# Fitting a minibinder to a bacterial peroxiredoxin

Our target was a bacterial thioredoxin-dependent peroxiredoxin, an enzyme that reduces peroxides. The site was a stretch of helices and loops where hydrophobic side chains lay among polar and charged ones.

Here is the target: MSSTAPTIANLGTQLEELAAGFAGNAPADVTASFGQAIEQLATSGILEQSLKAGESAPDFTLPNATGGEVHLADLLARGPVVLTFYRGEWCPWCNLTLRAYQAALPEFQRYGAQLVAISPQTPDNSLASATNKELTYPVLSDAGNSVARQYRLVYKFSDELKEATLKLGVDLQQFNGDDRWELPLAGTFVIGQDGKVKNAFVDASFMKRMEPSAILETLQQL

And here is the starting binder, 92 residues long: DEDEEEKEEEYQKLLRKLFRLLVAGDFDEENIRRIKELAEALREDSPEQRKYLLAVLKWNVGEYKLEGGNEKIAEELQEVIDKLEEEAEEDD

In silico complex, binder last:
Amino acid sequence: MSSTAPTIANLGTQLEELAAGFAGNAPADVTASFGQAIEQLATSGILEQSLKAGESAPDFTLPNATGGEVHLADLLARGPVVLTFYRGEWCPWCNLTLRAYQAALPEFQRYGAQLVAISPQTPDNSLASATNKELTYPVLSDAGNSVARQYRLVYKFSDELKEATLKLGVDLQQFNGDDRWELPLAGTFVIGQDGKVKNAFVDASFMKRMEPSAILETLQQL
Amino acid sequence: DEDEEEKEEEYQKLLRKLFRLLVAGDFDEENIRRIKELAEALREDSPEQRKYLLAVLKWNVGEYKLEGGNEKIAEELQEVIDKLEEEAEEDD
Repeated sequence: MSSTAPTIANLGTQLEELAAGFAGNAPADVTASFGQAIEQLATSGILEQSLKAGESAPDFTLPNATGGEVHLADLLARGPVVLTFYRGEWCPWCNLTLRAYQAALPEFQRYGAQLVAISPQTPDNSLASATNKELTYPVLSDAGNSVARQYRLVYKFSDELKEATLKLGVDLQQFNGDDRWELPLAGTFVIGQDGKVKNAFVDASFMKRMEPSAILETLQQL
Repeated sequence: DEDEEEKEEEYQKLLRKLFRLLVAGDFDEENIRRIKELAEALREDSPEQRKYLLAVLKWNVGEYKLEGGNEKIAEELQEVIDKLEEEAEEDD
């Protein structure tokens, strides 16, 4: 029962296509600022320090966009968990990814897994993400990146990156409800029922994501 | 200068409104009309700001197309981009 779902095969190609359009259409100063930010993250040590396969997944309780709270331990009692950190509804690469994971959700569920997305957005903006992308899995709000910090994914914007982002109409304060200008690296973790991370994808580039097929391969081996 | 600060605040307000409409992706007839009106209001600014407006539009329309969006809607949104590009060439 391998990864035959259409979107599983397409995510990486779609992300590259969007990245090519970004590079071809972005003003030079924006391209330079984003490229510099990615390079700084790649050499900062954050990737080496992020949560790895074999480690215990930090537990959490976070508000769900549609109401109530979600507890990681409760989910793990029922099956493996695919946990994906995303930046916000304003991020096209995140949107493509969340939609691709939605399309793959039935395959994840065939292996007993649940899918959960986390971002620093306020509950209202997390609900907008879930609604606008027609997501049926829990979409959680991680105010101040409290959980993302335990997964060691959090970085702070430089002044240059903040300026470039604002020029594109993205004001993180409006989405996250604070003026920290911090985001998680958009990592994805497959967590077994024993609470251990079985596979992790974390990259310095916000334009790259864990393929649904890689998630499925991990789930098949549990 | 108060006039320049006021213009910048208005530009940013409009850009954020446009951005949220594009991100929401609910492109019914009314929202497409709002997008066109906001793009029109924003295009009167400097040629430099128009580059950023074009980039925002192209990214969101690009995402919409990649997600399997409605072809007729994608064409309507592309017309907004094409008009702005045509006007950018006239400003050269």

Two binder helices formed the interface. Helix 1 lay against target W90 and the segment from L168 to F175, while helix 3 reached target F22, P27, P92 and L96.

A script chose the substitutions, and each mutant was compared with the parent, meaning the best design up to that point. All the structures and binding effects were computed, and it would take experiments to confirm them.

## 1. R16M, R20F, G62P and L66F

On helix 1, R16 grazed the target and R20 formed a salt bridge with target E89. On helix 3, G62 and L66 lay by target L18. With all four replaced, the binder was predicted to bind much worse, and the parent stayed. No reliable pose emerged. Proline may have disrupted helix 3, but its effect could not be separated from the rest.

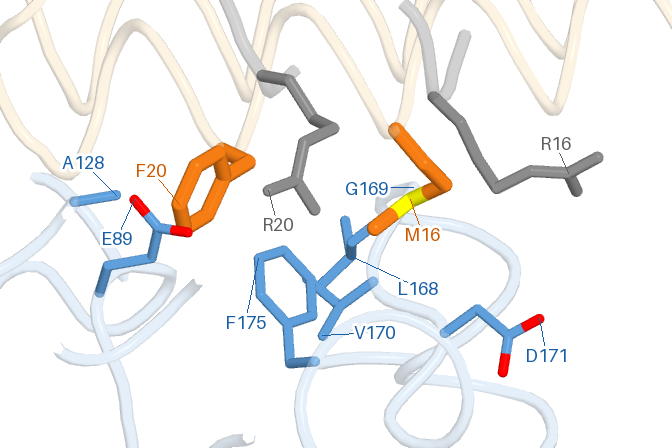
R16M and R20F are overlaid on the parent's pose near target E89, D171 and F175, with old side chains gray, new ones orange and target residues blue. These views use one predicted model apiece and draw its polar contacts as dashes; the discussion ignores those that don't recur across predictions.

## 2. R16V and A41I

Binder R16 only brushed target G169, D171 and Q174, and A41, on helix 2, had no lasting contact. In the presence of R16V and A41I, predicted binding appeared enhanced, and this mutant became the parent. V16 settled against target G169 and D171, although some polar contacts elsewhere were lost. A compact side chain may have suited that loop better than a flexible arginine, but I41 could also have contributed through the fold.

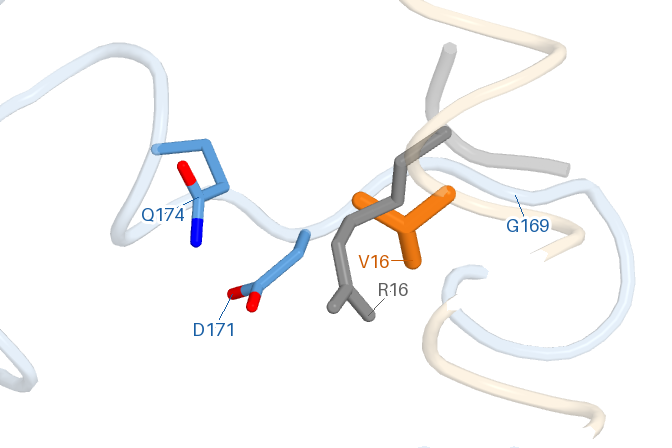
R16V is shown beside target G169, D171 and Q174.

## 3. V23Y and K51F

V23, on helix 1, rested against target E89 and F175, and K51, on helix 3, against target P27. Applied to this binder, the two aromatic substitutions yielded a much looser predicted complex and were dropped. Y23 met target E89 and W90, and F51 still touched P27, but binder V16, F19 and Y52 each lost a partner. Added bulk at either position may have unsettled its neighbours.

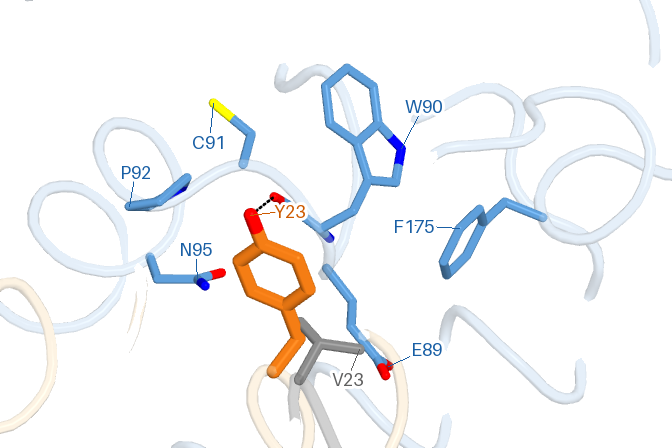
V23Y is shown with target residues including E89, W90 and F175.

## 4. F19H

F19, on helix 1, sat among target W90, G169, V170 and F175. According to the model, F19H likely had little effect on binding, so the parent stood. Histidine kept those partners and added a hydrogen bond to the backbone of target G169. That bond perhaps made up for a less hydrophobic ring.

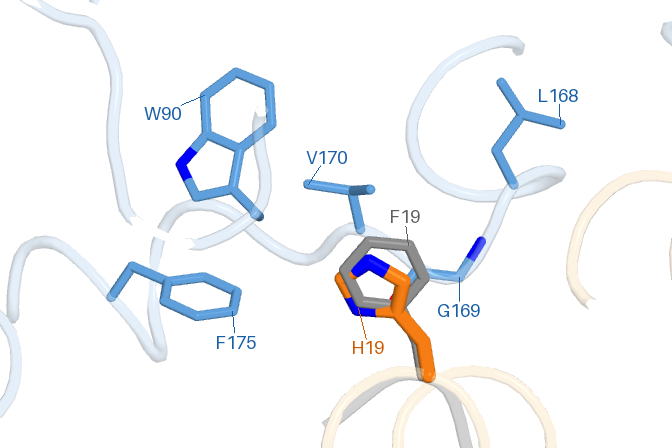
F19H is shown among target W90, G169, V170 and F175.

## 5. F19M and R20Y

Next to F19 and its hydrophobic patch, binder R20 hydrogen-bonded to target N125 and the Q174 backbone and leaned on F175. Computationally, the double mutant bound comparably to the parent, and it was not kept. M19 held target G169 and V170 but lost the aromatic partners, while Y20 preserved the bond to N125. Binder V23 now reached target W90, which may have compensated.

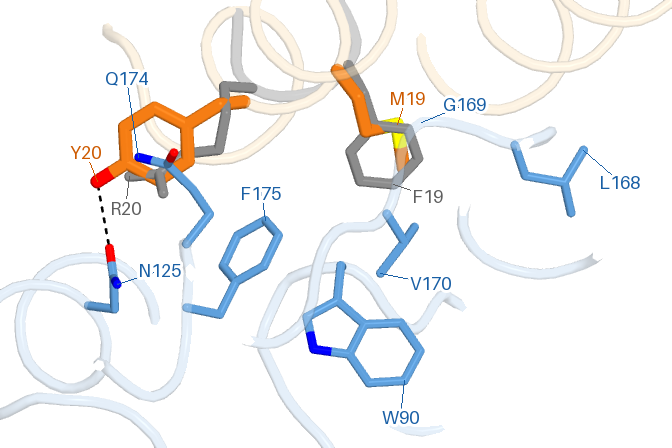
F19M and R20Y appear near target W90, N125, V170 and F175.

## 6. Q12I, V16A, R20Y and E67L

On helix 1, Q12 touched target L166, V16 touched G169 and D171, and R20 bonded to N125. On helix 3, E67 formed a salt bridge with target R99. With these substitutions in place, the binder was expected to bind about the same, and the parent remained. I12 and Y20 kept similar partners, A16 hardly reached the loop, and L67 exchanged the salt bridge for a backbone hydrogen bond. Gains and losses may have cancelled.

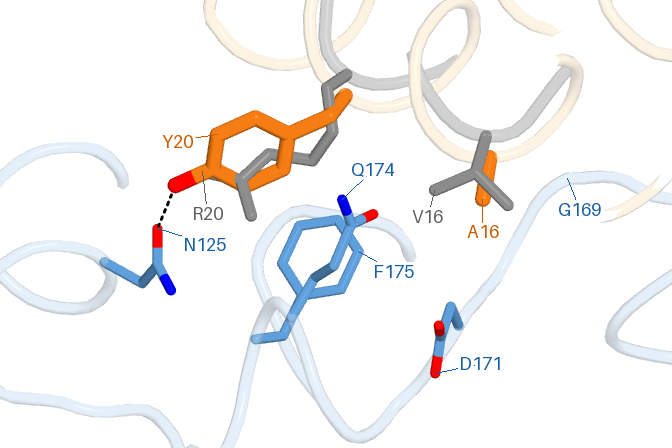
R20Y and V16A appear near target N125, G169, D171 and F175.

## 7. L15F

L15, on helix 1, lay against target G169. In the presence of L15F, modelled binding appeared diminished, so leucine stayed. The ring gained contact with target L168, but neighbouring binder V16 lost its hold on G169 and D171. The larger side chain probably propped the helix away from the loop.

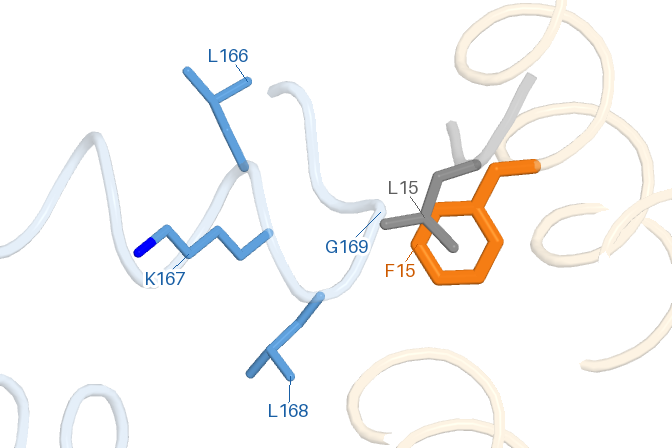
L15F is shown beside the target segment from L166 to G169.

## 8. A55V and E67I

On helix 3, A55 skimmed target N25, A26, P27 and L168, while E67 paired with target R99. Together the substitutions yielded a looser binder in the prediction and were discarded. V55 made firmer contact with target A26, P27 and L168, but I67 could form no salt bridge, and binder F19 and V23 both left target F175. Those losses may have outweighed the new packing.

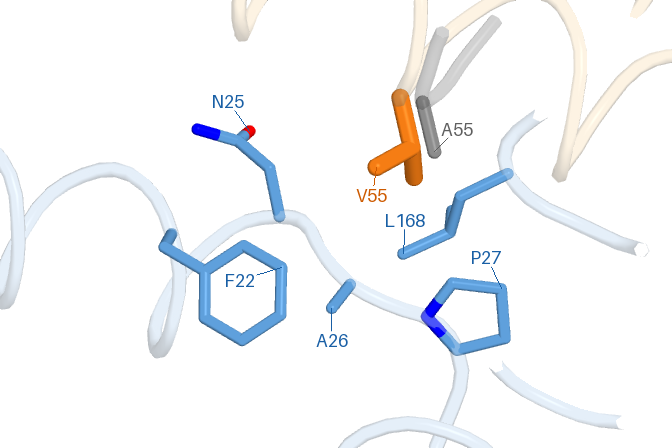
A55V is shown near target A26, P27 and L168.

## 9. W59E

W59, on helix 3, nestled among target F22, P92, W93 and L168. The model indicated that W59E likely diminished binding greatly, and tryptophan was retained. The glutamate found no stable partner, and the binder shifted position. The likely reason was that a small charged group could not replace a broad ring on this hydrophobic surface.

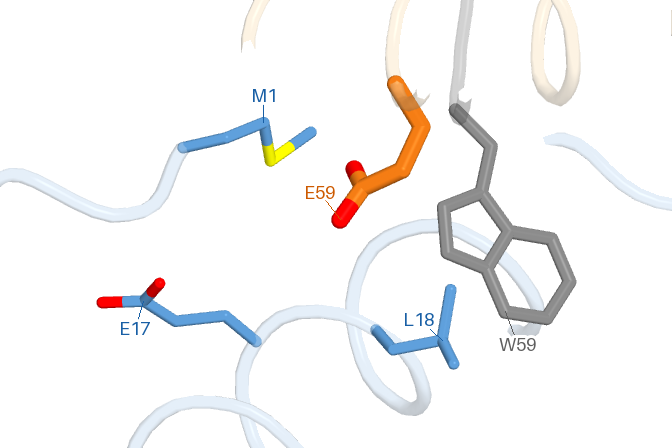
W59E is shown near target M1, E17 and L18, with the parent overlaid on the new pose.

## 10. K58H

K58, on helix 3, rested on target N25. Computationally, the binder carrying K58H bound much like the parent, which stayed. Histidine kept the contact and added a hydrogen bond to N25, while binder F19 and V23 lost target F175. The new bond may have been worth little, since water competes for such polar groups.

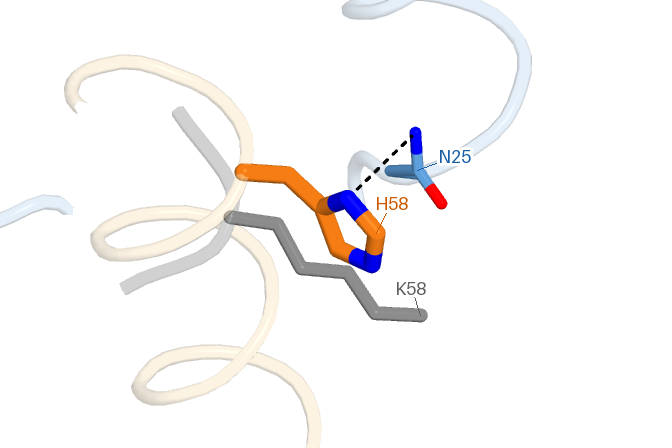
K58H is shown beside target N25.

## 11. Q12E, L15S, E63I and E67R

Binder Q12 and L15 touched target L166 and G169, respectively. On helix 3, E63 hydrogen-bonded to target N95 and E67 paired with R99. With all four changed, the binder was predicted to bind far worse, and the mutant was set aside. E12 and S15 largely let go, I63 lost the hydrogen bond and met target L18, and R67 put a positive charge beside R99. Lost packing and repulsion could both have mattered.

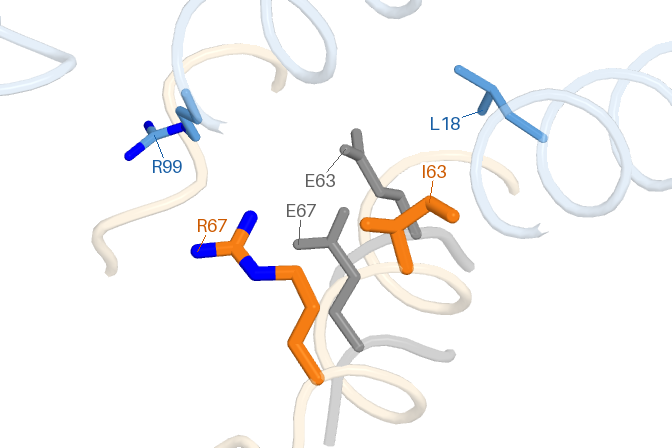
E67R and E63I appear with target R99 and L18, with the parent overlaid on the new pose.

## 12. Q12I

Binder Q12 lay against target L166. In the presence of Q12I alone, computed binding appeared enhanced, giving us a new parent. Isoleucine reached target K167 as well as L166, and its branched hydrocarbon probably suited their nonpolar portions better than an amide did. Recall that mutant 6 carried Q12I without a gain, which suggests that its companions there offset the benefit.

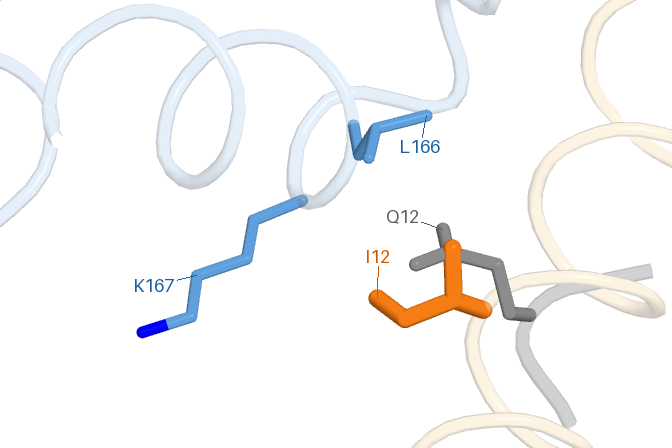
Q12I is shown beside target L166 and K167.

## 13. L15I and G25Q

In this parent, L15 touched target K167, and G25 sat in a binder loop without a regular partner. The two substitutions yielded a binder predicted to be equivalent to the parent, and they were not adopted. I15 met target G169, binder Y11 gained a hydrogen bond to the K167 backbone, and Q25 stayed clear. Isoleucine was plausibly tolerated because it matches leucine in size.

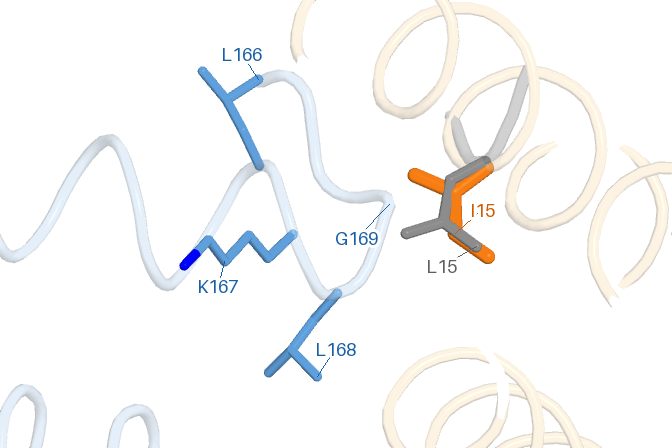
L15I is shown along target L166, K167, L168 and G169.

## 14. I12L, F19M, V23M and E63L

Binder I12 touched target L166 and K167, F19 and V23 shared target F175, and E63 bonded to target N95. By the model's estimate, this set likely diminished binding, so the parent was kept. M23 added target W90, but L12 lost K167, M19 lost W90 and F175, and L63 lost the hydrogen bond. These losses may have added up, though F19M had been tolerated in mutant 5.

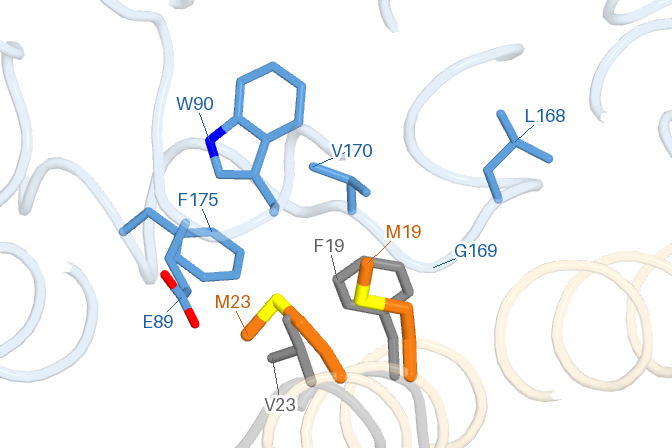
F19M and V23M appear among target E89, W90, V170 and F175.

## 15. G62E and L66E

Neither G62 nor L66, both on helix 3, held a steady contact in this parent. Computationally, the binder carrying both glutamates bound very unfavorably compared with the parent, and it was dropped. The pose moved, E62 found no partner, E66 only grazed target T4, and binder I12 lost target L166. Position 62 may have lacked room for a charged side chain, but the contacts did not settle the cause.

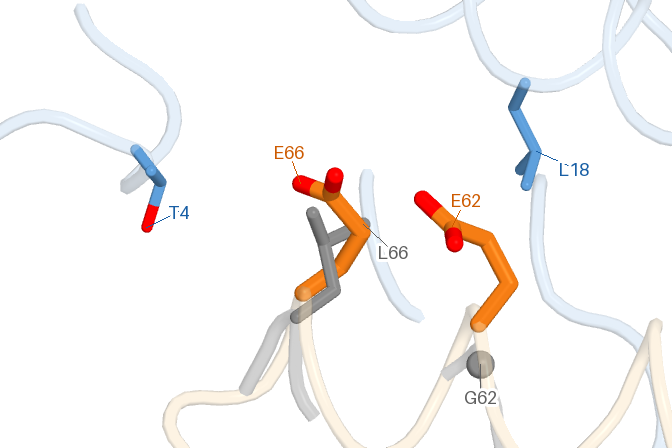
L66E and G62E appear with target T4 and L18.

## 16. K7R

K7, early in helix 1, made no persistent contact with the target. With K7R in place, the binder was expected to bind about the same, and lysine stayed. Arginine found no partner either, so the swap presumably just preserved a charge outside the interface.

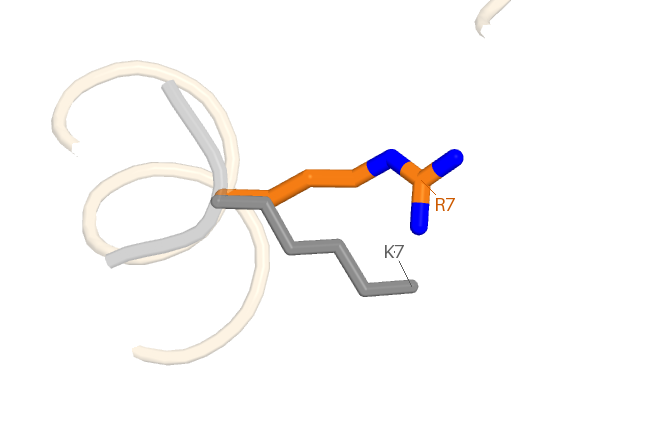
K7R is shown with no target residue near enough to draw.

## 17. L15I, Q49Y, A55W and L66E

Binder L15 touched target K167 and A55 touched target P27, while L66 and the loop residue Q49 had no steady partners. In the presence of these four substitutions, predicted binding appeared enhanced, and all were carried forward. In a shifted pose, W55 spread across target L18, G21, F22 and N25, Y49 met P27, and I15 met G169. E66 remained unengaged.

The new rings may have supplied the gain by covering more nonpolar surface, although neither was tested alone. Notice that L66E was accommodated here, which casts more suspicion on G62E in mutant 15.

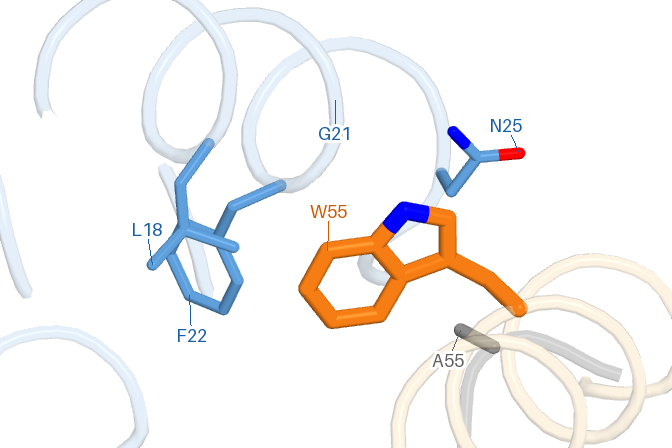
A55W is shown with target L18, G21, F22 and N25, with the parent overlaid on the new pose.

## What this target wants from a binder

Mutant 17 was the best design overall and was predicted to bind far better than the start. It carried Q12I, L15I, R16V, A41I, Q49Y, A55W and L66E.

Here is its sequence: DEDEEEKEEEYIKLIVKLFRLLVAGDFDEENIRRIKELAEILREDSPEYRKYLLWVLKWNVGEYKEEGGNEKIAEELQEVIDKLEEEAEEDD

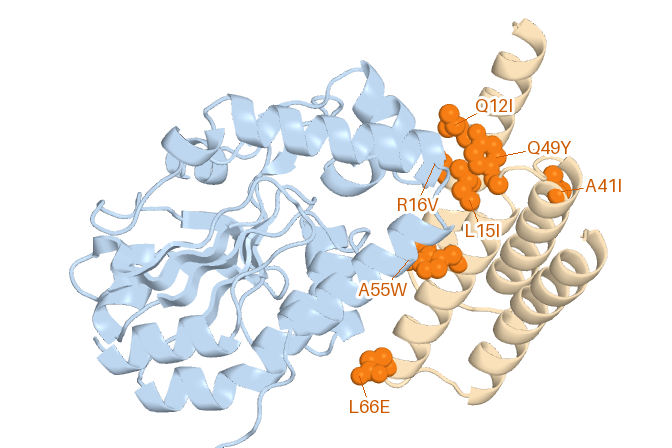
The final complex shows the target in pale blue and the binder in pale orange, with side chains changed from the start as orange spheres.

On binder helix 1, the predictions favored compact hydrophobic side chains against the target segment from L166 to G169: isoleucine at 12, leucine or isoleucine at 15, and valine at 16. Of these, only Q12I was shown to help on its own. Binder F19, R20 and V23 covered the region of target W90, N125 and F175, with histidine tolerated at 19, as was the pair M19 and Y20.

On and just before helix 3, they favored aromatic rings on the target's hydrophobic surface. The evidence was clearest for binder W59, which was joined by Y49, Y52 and W55. Further along, binder E63 and E67 both ended up paired with target R99, so acidic side chains looked suitable there.

The predictions argued against phenylalanine at binder position 15 and glutamate at 59. Less certainly, because the changes came in groups, they also argued against replacing G62, combining aromatic rings at 23 and 51, and putting a positive charge beside target R99.